# Mutating a minibinder against a bacterial ArsR-type domain

The target, a bacterial HTH ArsR-type domain-containing protein: MPPRECIDSSLAVWPNDQPLRTEARVLDKRRYERRSKIIKALAHPSRLLIVDALAEGERCVCELQELVGSDISTVSKHLALMREAGLVADHKQGLKVFYRLQVPCILKFFGCIDAVERNLEAPGGRASDGRQAADSLEST

The starting design, an 84-residue minibinder: MERLKRMAEQALEDKGKDLDYFEFQEIEEEGDMYAFKYLSLNEEENNPLLEIYEEDDEDYEPMYMYHYIVVNEEGVVFAYARAE

Computed backbone of the complex, before any changes:
């Protein structure tokens, strides 16, 4: 069972220590390049949708194409990007190809992102009160 | 077999693909279904990794887009593309 450090808010707390300023400057720059590539692989609405679609298990590529709504070449490019970044993996079963999340804890990161949106809407949030226009994407 | 291949090629054309830029690779059979595999010859469009690699990253390798059209006697069952 993997540790739950991804959702531990203490991981986002930067300790006030002087050794971090000195020894942390010897940080492996390649680590941040790798992080950047992974974040870039997430940074598209269709790719974020694909992560959510895989949250509850494998899906065949045809199903993902239908959910995204783009042409199949575009969806395939998204999946290839995510596969190269290590976010998803595929396997073939018969004539069908199935995709799965490699790192399910990424879903907890989305919770943090959503928390940013809630903070921006805190006192004046009206997303659930859109009675007149009902053009809020919250209406499912 | 020729009829089934024509079905697969028609499906590519229905999606706006120009068959002059597709190269037939192979057929895979399972039950009453046949998967027709085509290589897309437009390599620059088929390298999705260019979105995340910097121009000076020389370690990436080219990727090619393949299209799989799965048909049976009644028509196209499903289709997908895969860059590899």
């Amino acid at each position: 069972m993997p540790p739950r450090e991804c959702i531990d808010s203490s991981l986002a707390v930067w300790p006030n220590d002087q050794p971090l300023r000195t020894e942390a400057r010897v940080l492996d720059k390649r680590r941040y390049e790798r992080r950047s590539k992974i974040i870039k692989a997430l940074a598209h609405p269709s790719r974020l949708l694909i992560v959510d679609a895989l949250a509850e298990g494998e899906r065949c590529v045809c199903e993902l194409q239908e959910l995204v709504g783009s042409d199949i070449s575009t969806v395939s490019k998204h999946l290839a990007l995510m596969r190269e970044a290590g976010l998803v993996a595929d396997h073939k079963q018969g004539l069908k190809v199935f995709y799965r999340l490699q790192v399910p804890c990424i879903l907890k990161f989305f919770g943090c992102i959503d928390a940013v949106e809630r903070n921006l809407e805190a006192p004046g949030g009206r997303a659930s009160d859109g009675r007149q226009a009902a053009d809020s994407l919250e209406s499912t | 077999m020729e009829r089934l291949k024509r079905m697969a090629e028609q499906a590519l054309e229905d999606k706006g693909k120009d068959l002059d830029y597709f190269e037939f690779q192979e057929i895979e059979e399972e039950g009453d279904m046949y998967a027709f595999k085509y290589l897309s010859l437009n390599e620059e469009e088929n390298n999705p990794l260019l979105e995340i690699y910097e121009e000076d990253d020389e370690d990436y390798e080219p990727m090619y887009m393949y299209h799989y059209i799965v048909v049976n006697e009644e028509g196209v069952v499903f289709a997908y593309a895969r860059a590899e």

The site on the target combines a helical face, running from Ile72 to Glu84, with nearby Lys37, Lys40 and Arg47, and a stretch of strands and loop from Asp90 to Tyr99. The binder meets it with its second helix, its strands and adjoining loops. All structures and binding effects here are model predictions, so experiments might show something different.

Each variant is built on and compared with the template, the best design so far. From here on, target residues are identified as such, and all others belong to the binder.

## Tyr53→Lys, Met65→Tyr and Ala81→Arg

Tyr53 lies against target Lys37 and hydrogen-bonds to target Glu84. Met65 rests on target Ser76 and Lys77, and Ala81 on target Ile72. The predicted effect on binding is strongly unfavorable.

No reliable complex emerges, so the cause is uncertain. A long, charged arginine may fit poorly where alanine sits close to the target helix.

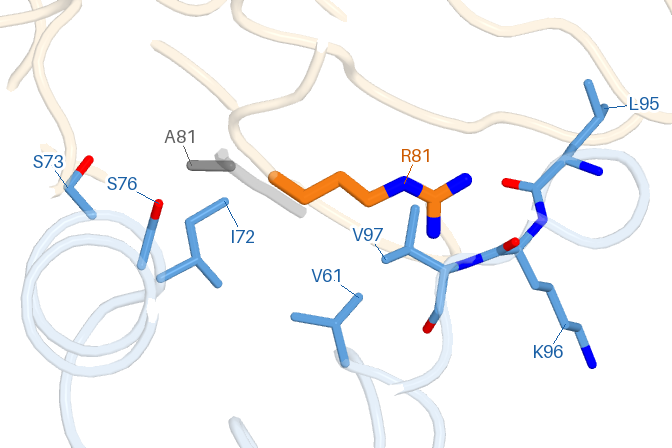
Ala81→Arg overlaid on the template's pose near target Ile72, Ser73 and Ser76, with the old side chain gray, the new one orange and target residues blue. Throughout, dashed lines are the polar contacts of just the one model drawn; only those that persist from model to model count as bonds in the text.

## Glu51→Asp and Met65→His

Glu51, in the second helix, forms a salt bridge with target Arg47 and touches target Leu81. Met65 lies in the third strand, against the target helix. With these mutations, the complex is expected to form far less readily.

Again the binder has no dependable placement. Aspartate may be too short for the salt bridge, and histidine may lack methionine's ability to mold to the surface.

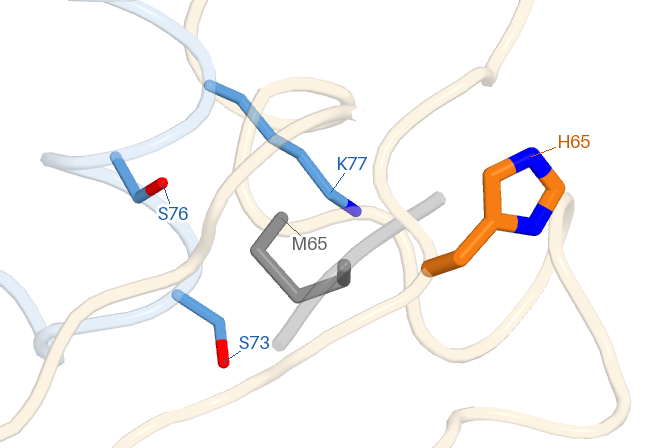
Met65→His overlaid on the template's pose beside target Ser73, Ser76 and Lys77.

## Glu30→Ala, Tyr53→Trp and Phe78→Tyr

Glu30 lies along target Gly94 and Leu95, Tyr53 spans target Lys37 and Glu84, and Phe78 nestles against target Cys62, Leu95 and Lys96. Predicted binding is much weaker than the template's.

Ala30 keeps only its packing with target Leu95, while Tyr78 trades that packing for a hydrogen bond to the backbone. Trp53 moves to target His44, and Glu51 loses its salt bridge. The larger ring may displace the second helix.

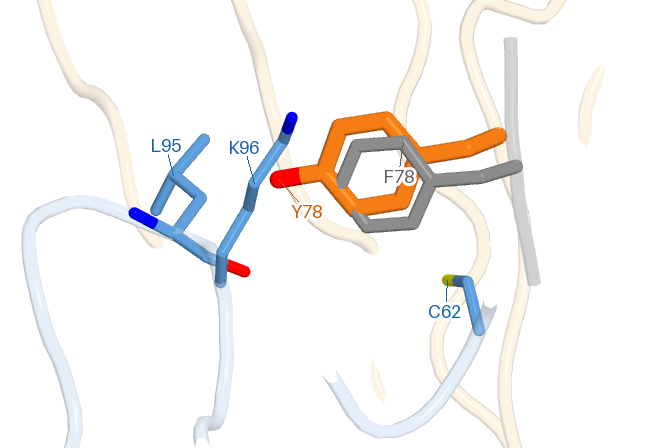
Phe78→Tyr among target Cys62, Leu95 and Lys96.

## Ala35→Tyr and Pro48→Asp

Ala35, in the second strand, touches target Leu95, and Pro48, in the second helix, meets target Lys77. The pair is predicted to be highly unfavorable.

The complex cannot be placed with confidence. Tyrosine may crowd the target loop, or aspartate may give up useful shape and rigidity, despite the lysine nearby.

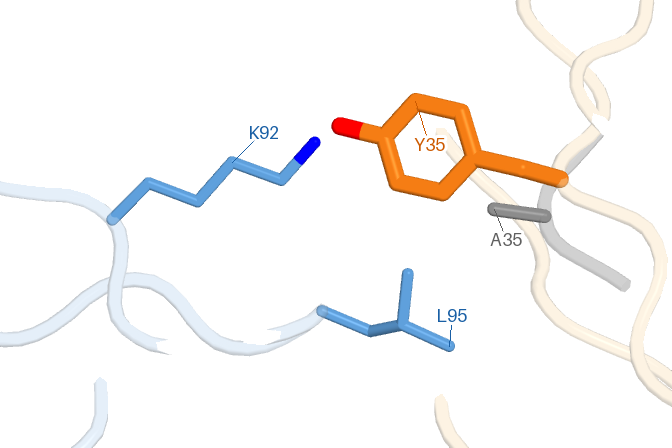
Ala35→Tyr near target Lys92 and Leu95.

## Lys17→Tyr, Asp32→Asn and Met33→Glu

Lys17, in a loop, grazes target Ser73. Asp32 has no lasting contact, and Met33 leans on target Leu95. The mutated binder is predicted to form its complex more readily, and it becomes the template.

Tyr17 and Glu33 only brush those same partners, and Asn32 stays clear. The binder shifts, bringing Glu43 to target Ser73 and Asn47 to target Asp71, while several other contacts lapse. The mutated residues' own contacts do not explain the gain.

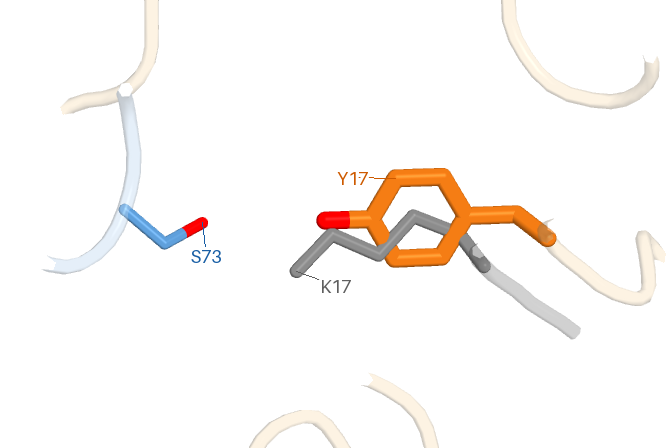
Lys17→Tyr beside target Ser73.

## Lys15→Met and Tyr21→Glu

Lys15, in the first helix, just reaches target Ile72, while Tyr21 sits in a loop away from the interface. This variant's modelled binding is stronger than the template's, so both mutations are carried forward.

Met15 still only skims the isoleucine, and Glu21 makes no steady contact. The binder resettles, with Glu45 hydrogen-bonding to target Ser73, and Glu44 and Pro48 meeting target Lys77. Replacing a charge beside a hydrophobic residue plausibly helps, but the mutations are not tested separately.

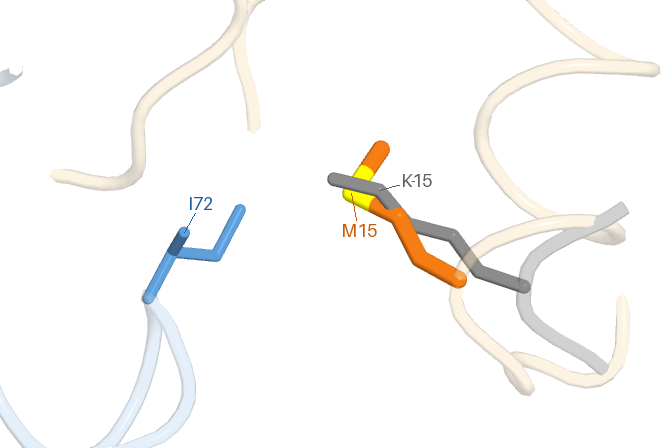
Lys15→Met near target Ile72.

## Glu45→Pro, Leu49→Lys and Met63→Lys

Glu45 hydrogen-bonds to target Ser73, Leu49 sits against target Leu81 and Glu84, and Met63 brushes target Ala80, Arg83 and Glu84. The computed effect is strongly unfavorable.

Neither lysine holds a contact, Pro45 only grazes target Lys77, and Glu51's salt bridge breaks. Losing leucine's hydrophobic contact probably loosens the second helix, and added positive charge may suit this lysine- and arginine-rich site poorly.

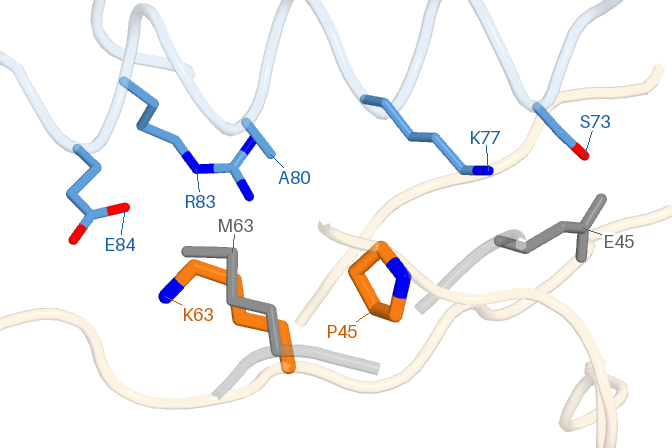
Met63→Lys and Glu45→Pro along target Ser73, Lys77, Ala80, Arg83 and Glu84.

## Phe78→Tyr, Arg82→Tyr and Ala83→Val

All lie in the fourth strand. Phe78 packs with target Leu95, and Arg82 forms a salt bridge with target Asp90, despite target Arg83 nearby. Arg82 and Ala83 also make backbone hydrogen bonds to target Ser76. The complex is expected to form less readily.

Tyr78 again exchanges packing for a hydrogen bond. Tyr82 hydrogen-bonds to target Arg83 and Asp90, and Val83 touches target Ser76 and Ala80. These additions apparently cannot replace the lost salt bridge and backbone bonds to the serine.

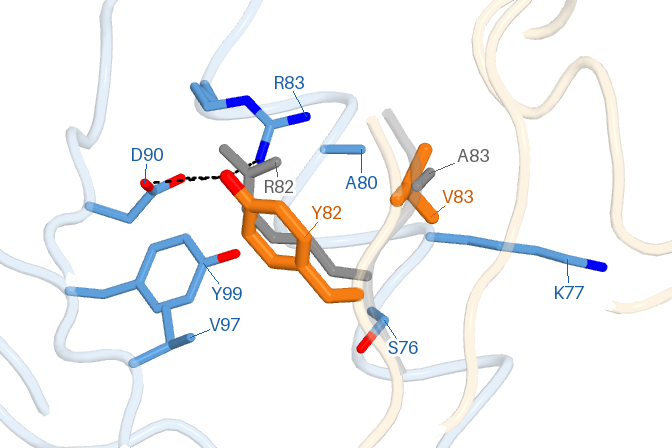
Arg82→Tyr and Ala83→Val near target Ser76, Ala80, Arg83 and Asp90.

## Glu33→Lys, Leu49→Ser and Arg82→Lys

Glu33 skims target Leu95, Leu49 rests on target Leu81 and Glu84, and Arg82 pairs with target Asp90. Binding is predicted to be weaker than in the template.

Lys33 stays marginal, and Lys82 keeps the salt bridge but loses the bond to target Ser76. Ser49 loses touch with the target, and neighbors Pro48, Glu51 and Ile52 each shed packing. This again suggests that leucine steadies the helix against the target.

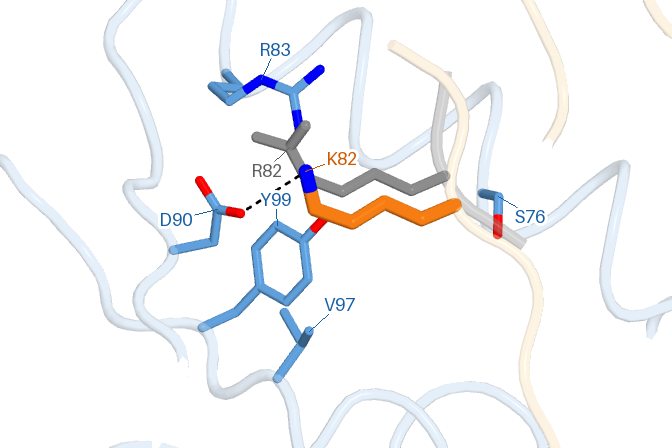
Arg82→Lys among target Ser76, Arg83, Asp90 and Val97.

## Glu44→Trp, Ile52→Ser and Ala83→Glu

Glu44 makes a backbone hydrogen bond with target Lys77, as Ala83 does with target Ser76 and Arg83. Ile52 fits against target Lys40 and Leu81. Together, the mutations are predicted to be very unfavorable.

Trp44 and Ser52 make no lasting contacts. Glu83 gains a salt bridge to target Arg83 but gives up the backbone bonds. An exposed charge pair is probably poor compensation for those bonds and isoleucine's hydrophobic packing.

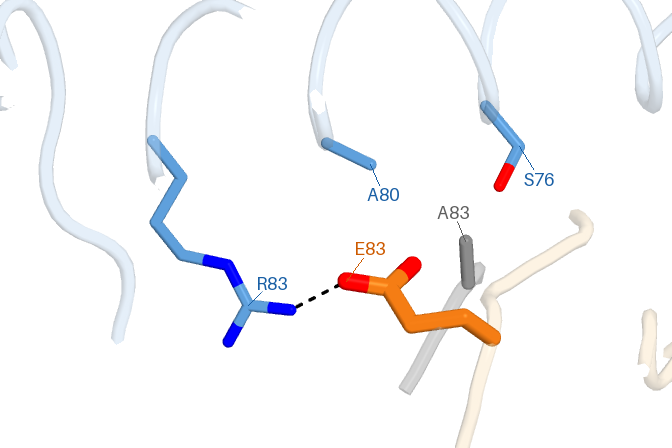
Ala83→Glu beside target Ser76, Ala80 and Arg83.

## Glu30→Arg, Glu33→Tyr and Leu49→Asn

Glu30 lies along target Gly94 and Leu95, which Glu33 lightly touches, and Leu49 covers target Leu81. This binder is expected to form its complex much less readily.

No trustworthy arrangement is found. Another polar replacement for Leu49 fits the earlier pattern, although arginine near the target's lysine-flanked loop could also contribute.

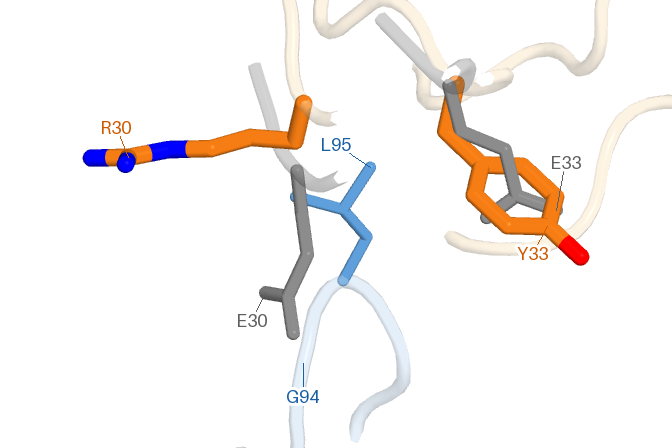
Glu30→Arg and Glu33→Tyr overlaid on the template's pose at target Gly94 and Leu95.

## Glu28→Lys and Arg82→Val

Both original residues form salt bridges, Glu28 from the first strand to target Lys92 and Arg82 to target Asp90. Modelled binding is far weaker than the template's.

Lys28 retains packing on target Leu95, while Val82 only grazes its surroundings. Both bridges disappear, which likely explains the drop, though their separate shares are unknown.

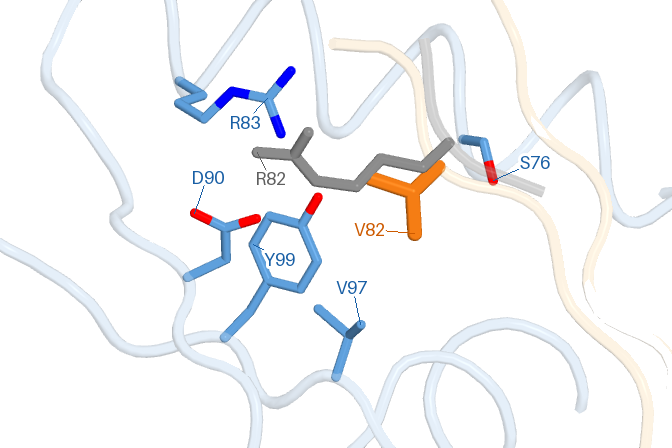
Arg82→Val near target Ser76, Arg83, Asp90, Val97 and Tyr99.

## Phe22→Leu, His67→Phe and Glu84→Gln

His67, in the third strand, rests on target Ile72. Phe22 and the binder's terminal Glu84 have no steady contacts. The predicted effect is favorable, and this variant becomes the template.

Phe67 covers target Ile72 and Ser73. Met15 and Tyr17 now pack against the isoleucine too, and Tyr17 hydrogen-bonds to the serine's backbone, although Glu44 and Glu45 lose hydrogen bonds. A hydrophobic cluster around target Ile72 is the likeliest benefit. Leu22, still out of contact, and Gln84, brushing target Arg83, may also contribute.

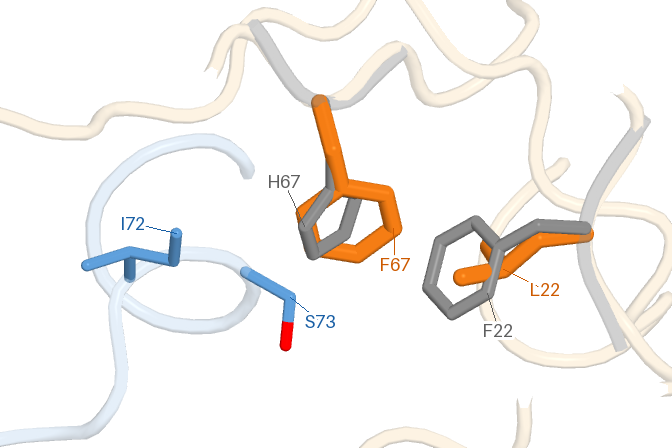
His67→Phe and Phe22→Leu, shown with target Ile72 and Ser73.

## Tyr34→His, Glu51→Lys and Arg82→Val

Tyr34 grazes target Leu95, while Glu51 and Arg82 pair with target Arg47 and Asp90, respectively. The complex is predicted to form far less readily.

His34 loses contact, Val82 again leaves the aspartate unpaired, and Lys51 sits near the like-charged target Lys77. Tyr53 also lets go of target Glu84. Lost charge complementarity is the probable cause.

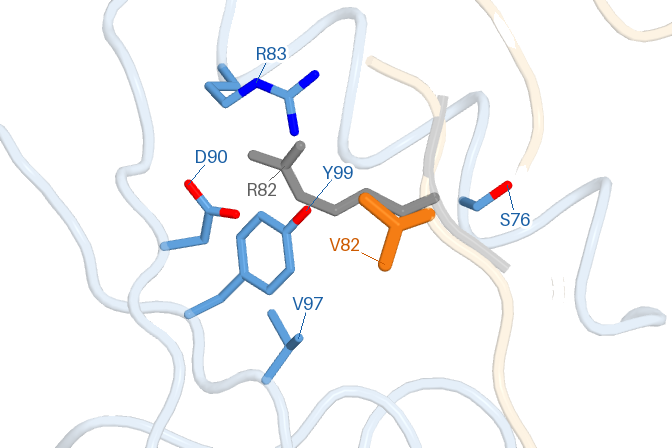
Arg82→Val with target Ser76, Arg83, Asp90, Val97 and Tyr99.

## Met15→Ile, Tyr17→Asp and Met65→Tyr

Met15 and Tyr17 both touch target Ile72, and Tyr17 hydrogen-bonds to target Ser73. Met65 lies across target Ser73, Ser76 and Lys77. Computed binding is much weaker than in the template.

Ile15 keeps its contact, but Asp17 makes none that lasts. Tyr65 hydrogen-bonds to target Ser73 yet leaves target Lys77, and Phe67 and Ala81 lose some packing. Removing one ring and inserting another nearby probably disrupts the cluster.

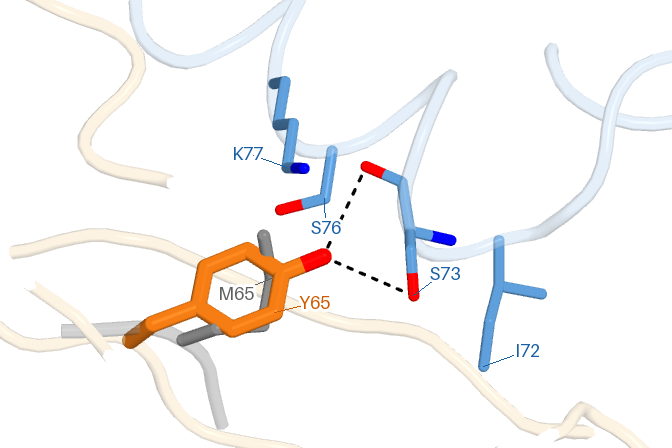
Met65→Tyr beside target Ile72, Ser73, Ser76 and Lys77.

## Glu30→Asn, Ala81→Met and Arg82→Ser

Glu30 touches target Gly94 and Leu95, Ala81 sits against target Ile72, and Arg82 pairs with target Asp90. The predicted effect is strongly unfavorable.

Asn30 keeps only the leucine contact, and Ser82 forfeits the salt bridge. Met81 spreads over target Ile72, Ser73 and Ser76, while Met15 and Tyr17 lose their hold on the isoleucine. The bigger side chain may be pushing them aside.

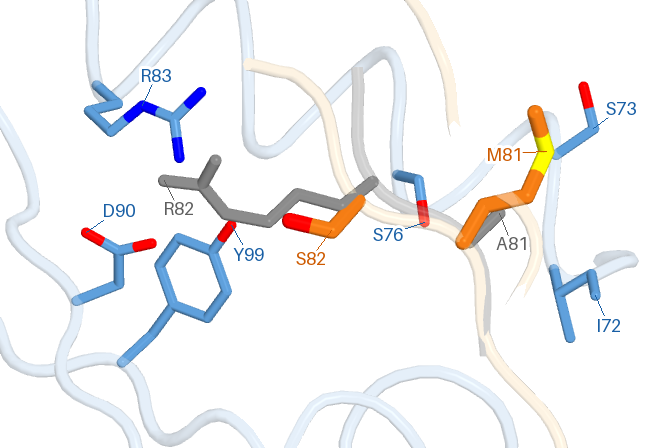
Ala81→Met and Arg82→Ser near target Ile72, Ser73, Ser76 and Asp90.

## The final design

The best design overall carries Lys15→Met, Lys17→Tyr, Tyr21→Glu, Phe22→Leu, Asp32→Asn, Met33→Glu, His67→Phe and Glu84→Gln. It is predicted to bind far better than the starting design, with a confidently modelled interface.

Its sequence: MERLKRMAEQALEDMGYDLDELEFQEIEEEGNEYAFKYLSLNEEENNPLLEIYEEDDEDYEPMYMYFYIVVNEEGVVFAYARAQ

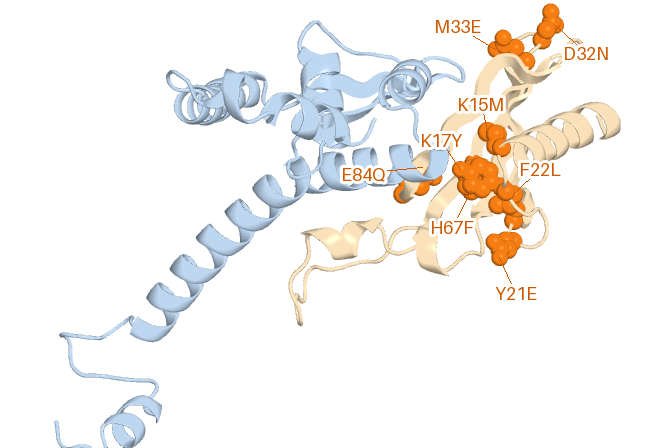
The final complex, with the target pale blue, the binder pale orange and side chains that differ from the start as orange spheres.

## What this target wants from a binder

Because mutations come in groups, the preferences at individual positions are inferences. The predictions favor hydrophobic and aromatic side chains around target Ile72 and Ser73, supplied by Met15, Tyr17 and Phe67, with a small Ala81 and a flexible Met65 alongside. They also favor aliphatic Leu49 and Ile52 over target Leu81, Tyr53 reaching target Glu84, and Phe78 and a small Ala35 against target Leu95.

Around this packing, they favor matched charges: Glu28 for target Lys92, Glu51 for target Arg47 and Arg82 for target Asp90. Positions 81 to 83 should keep their backbone hydrogen bonds to the target helix.

The changes to avoid, on these predictions, are polar residues at 49 or 52, rings at 65, extra bulk at 35, 81 or 83, and reversed or removed salt-bridge charges. New hydrogen bonds do not appear to repay the loss of established packing or charge pairs.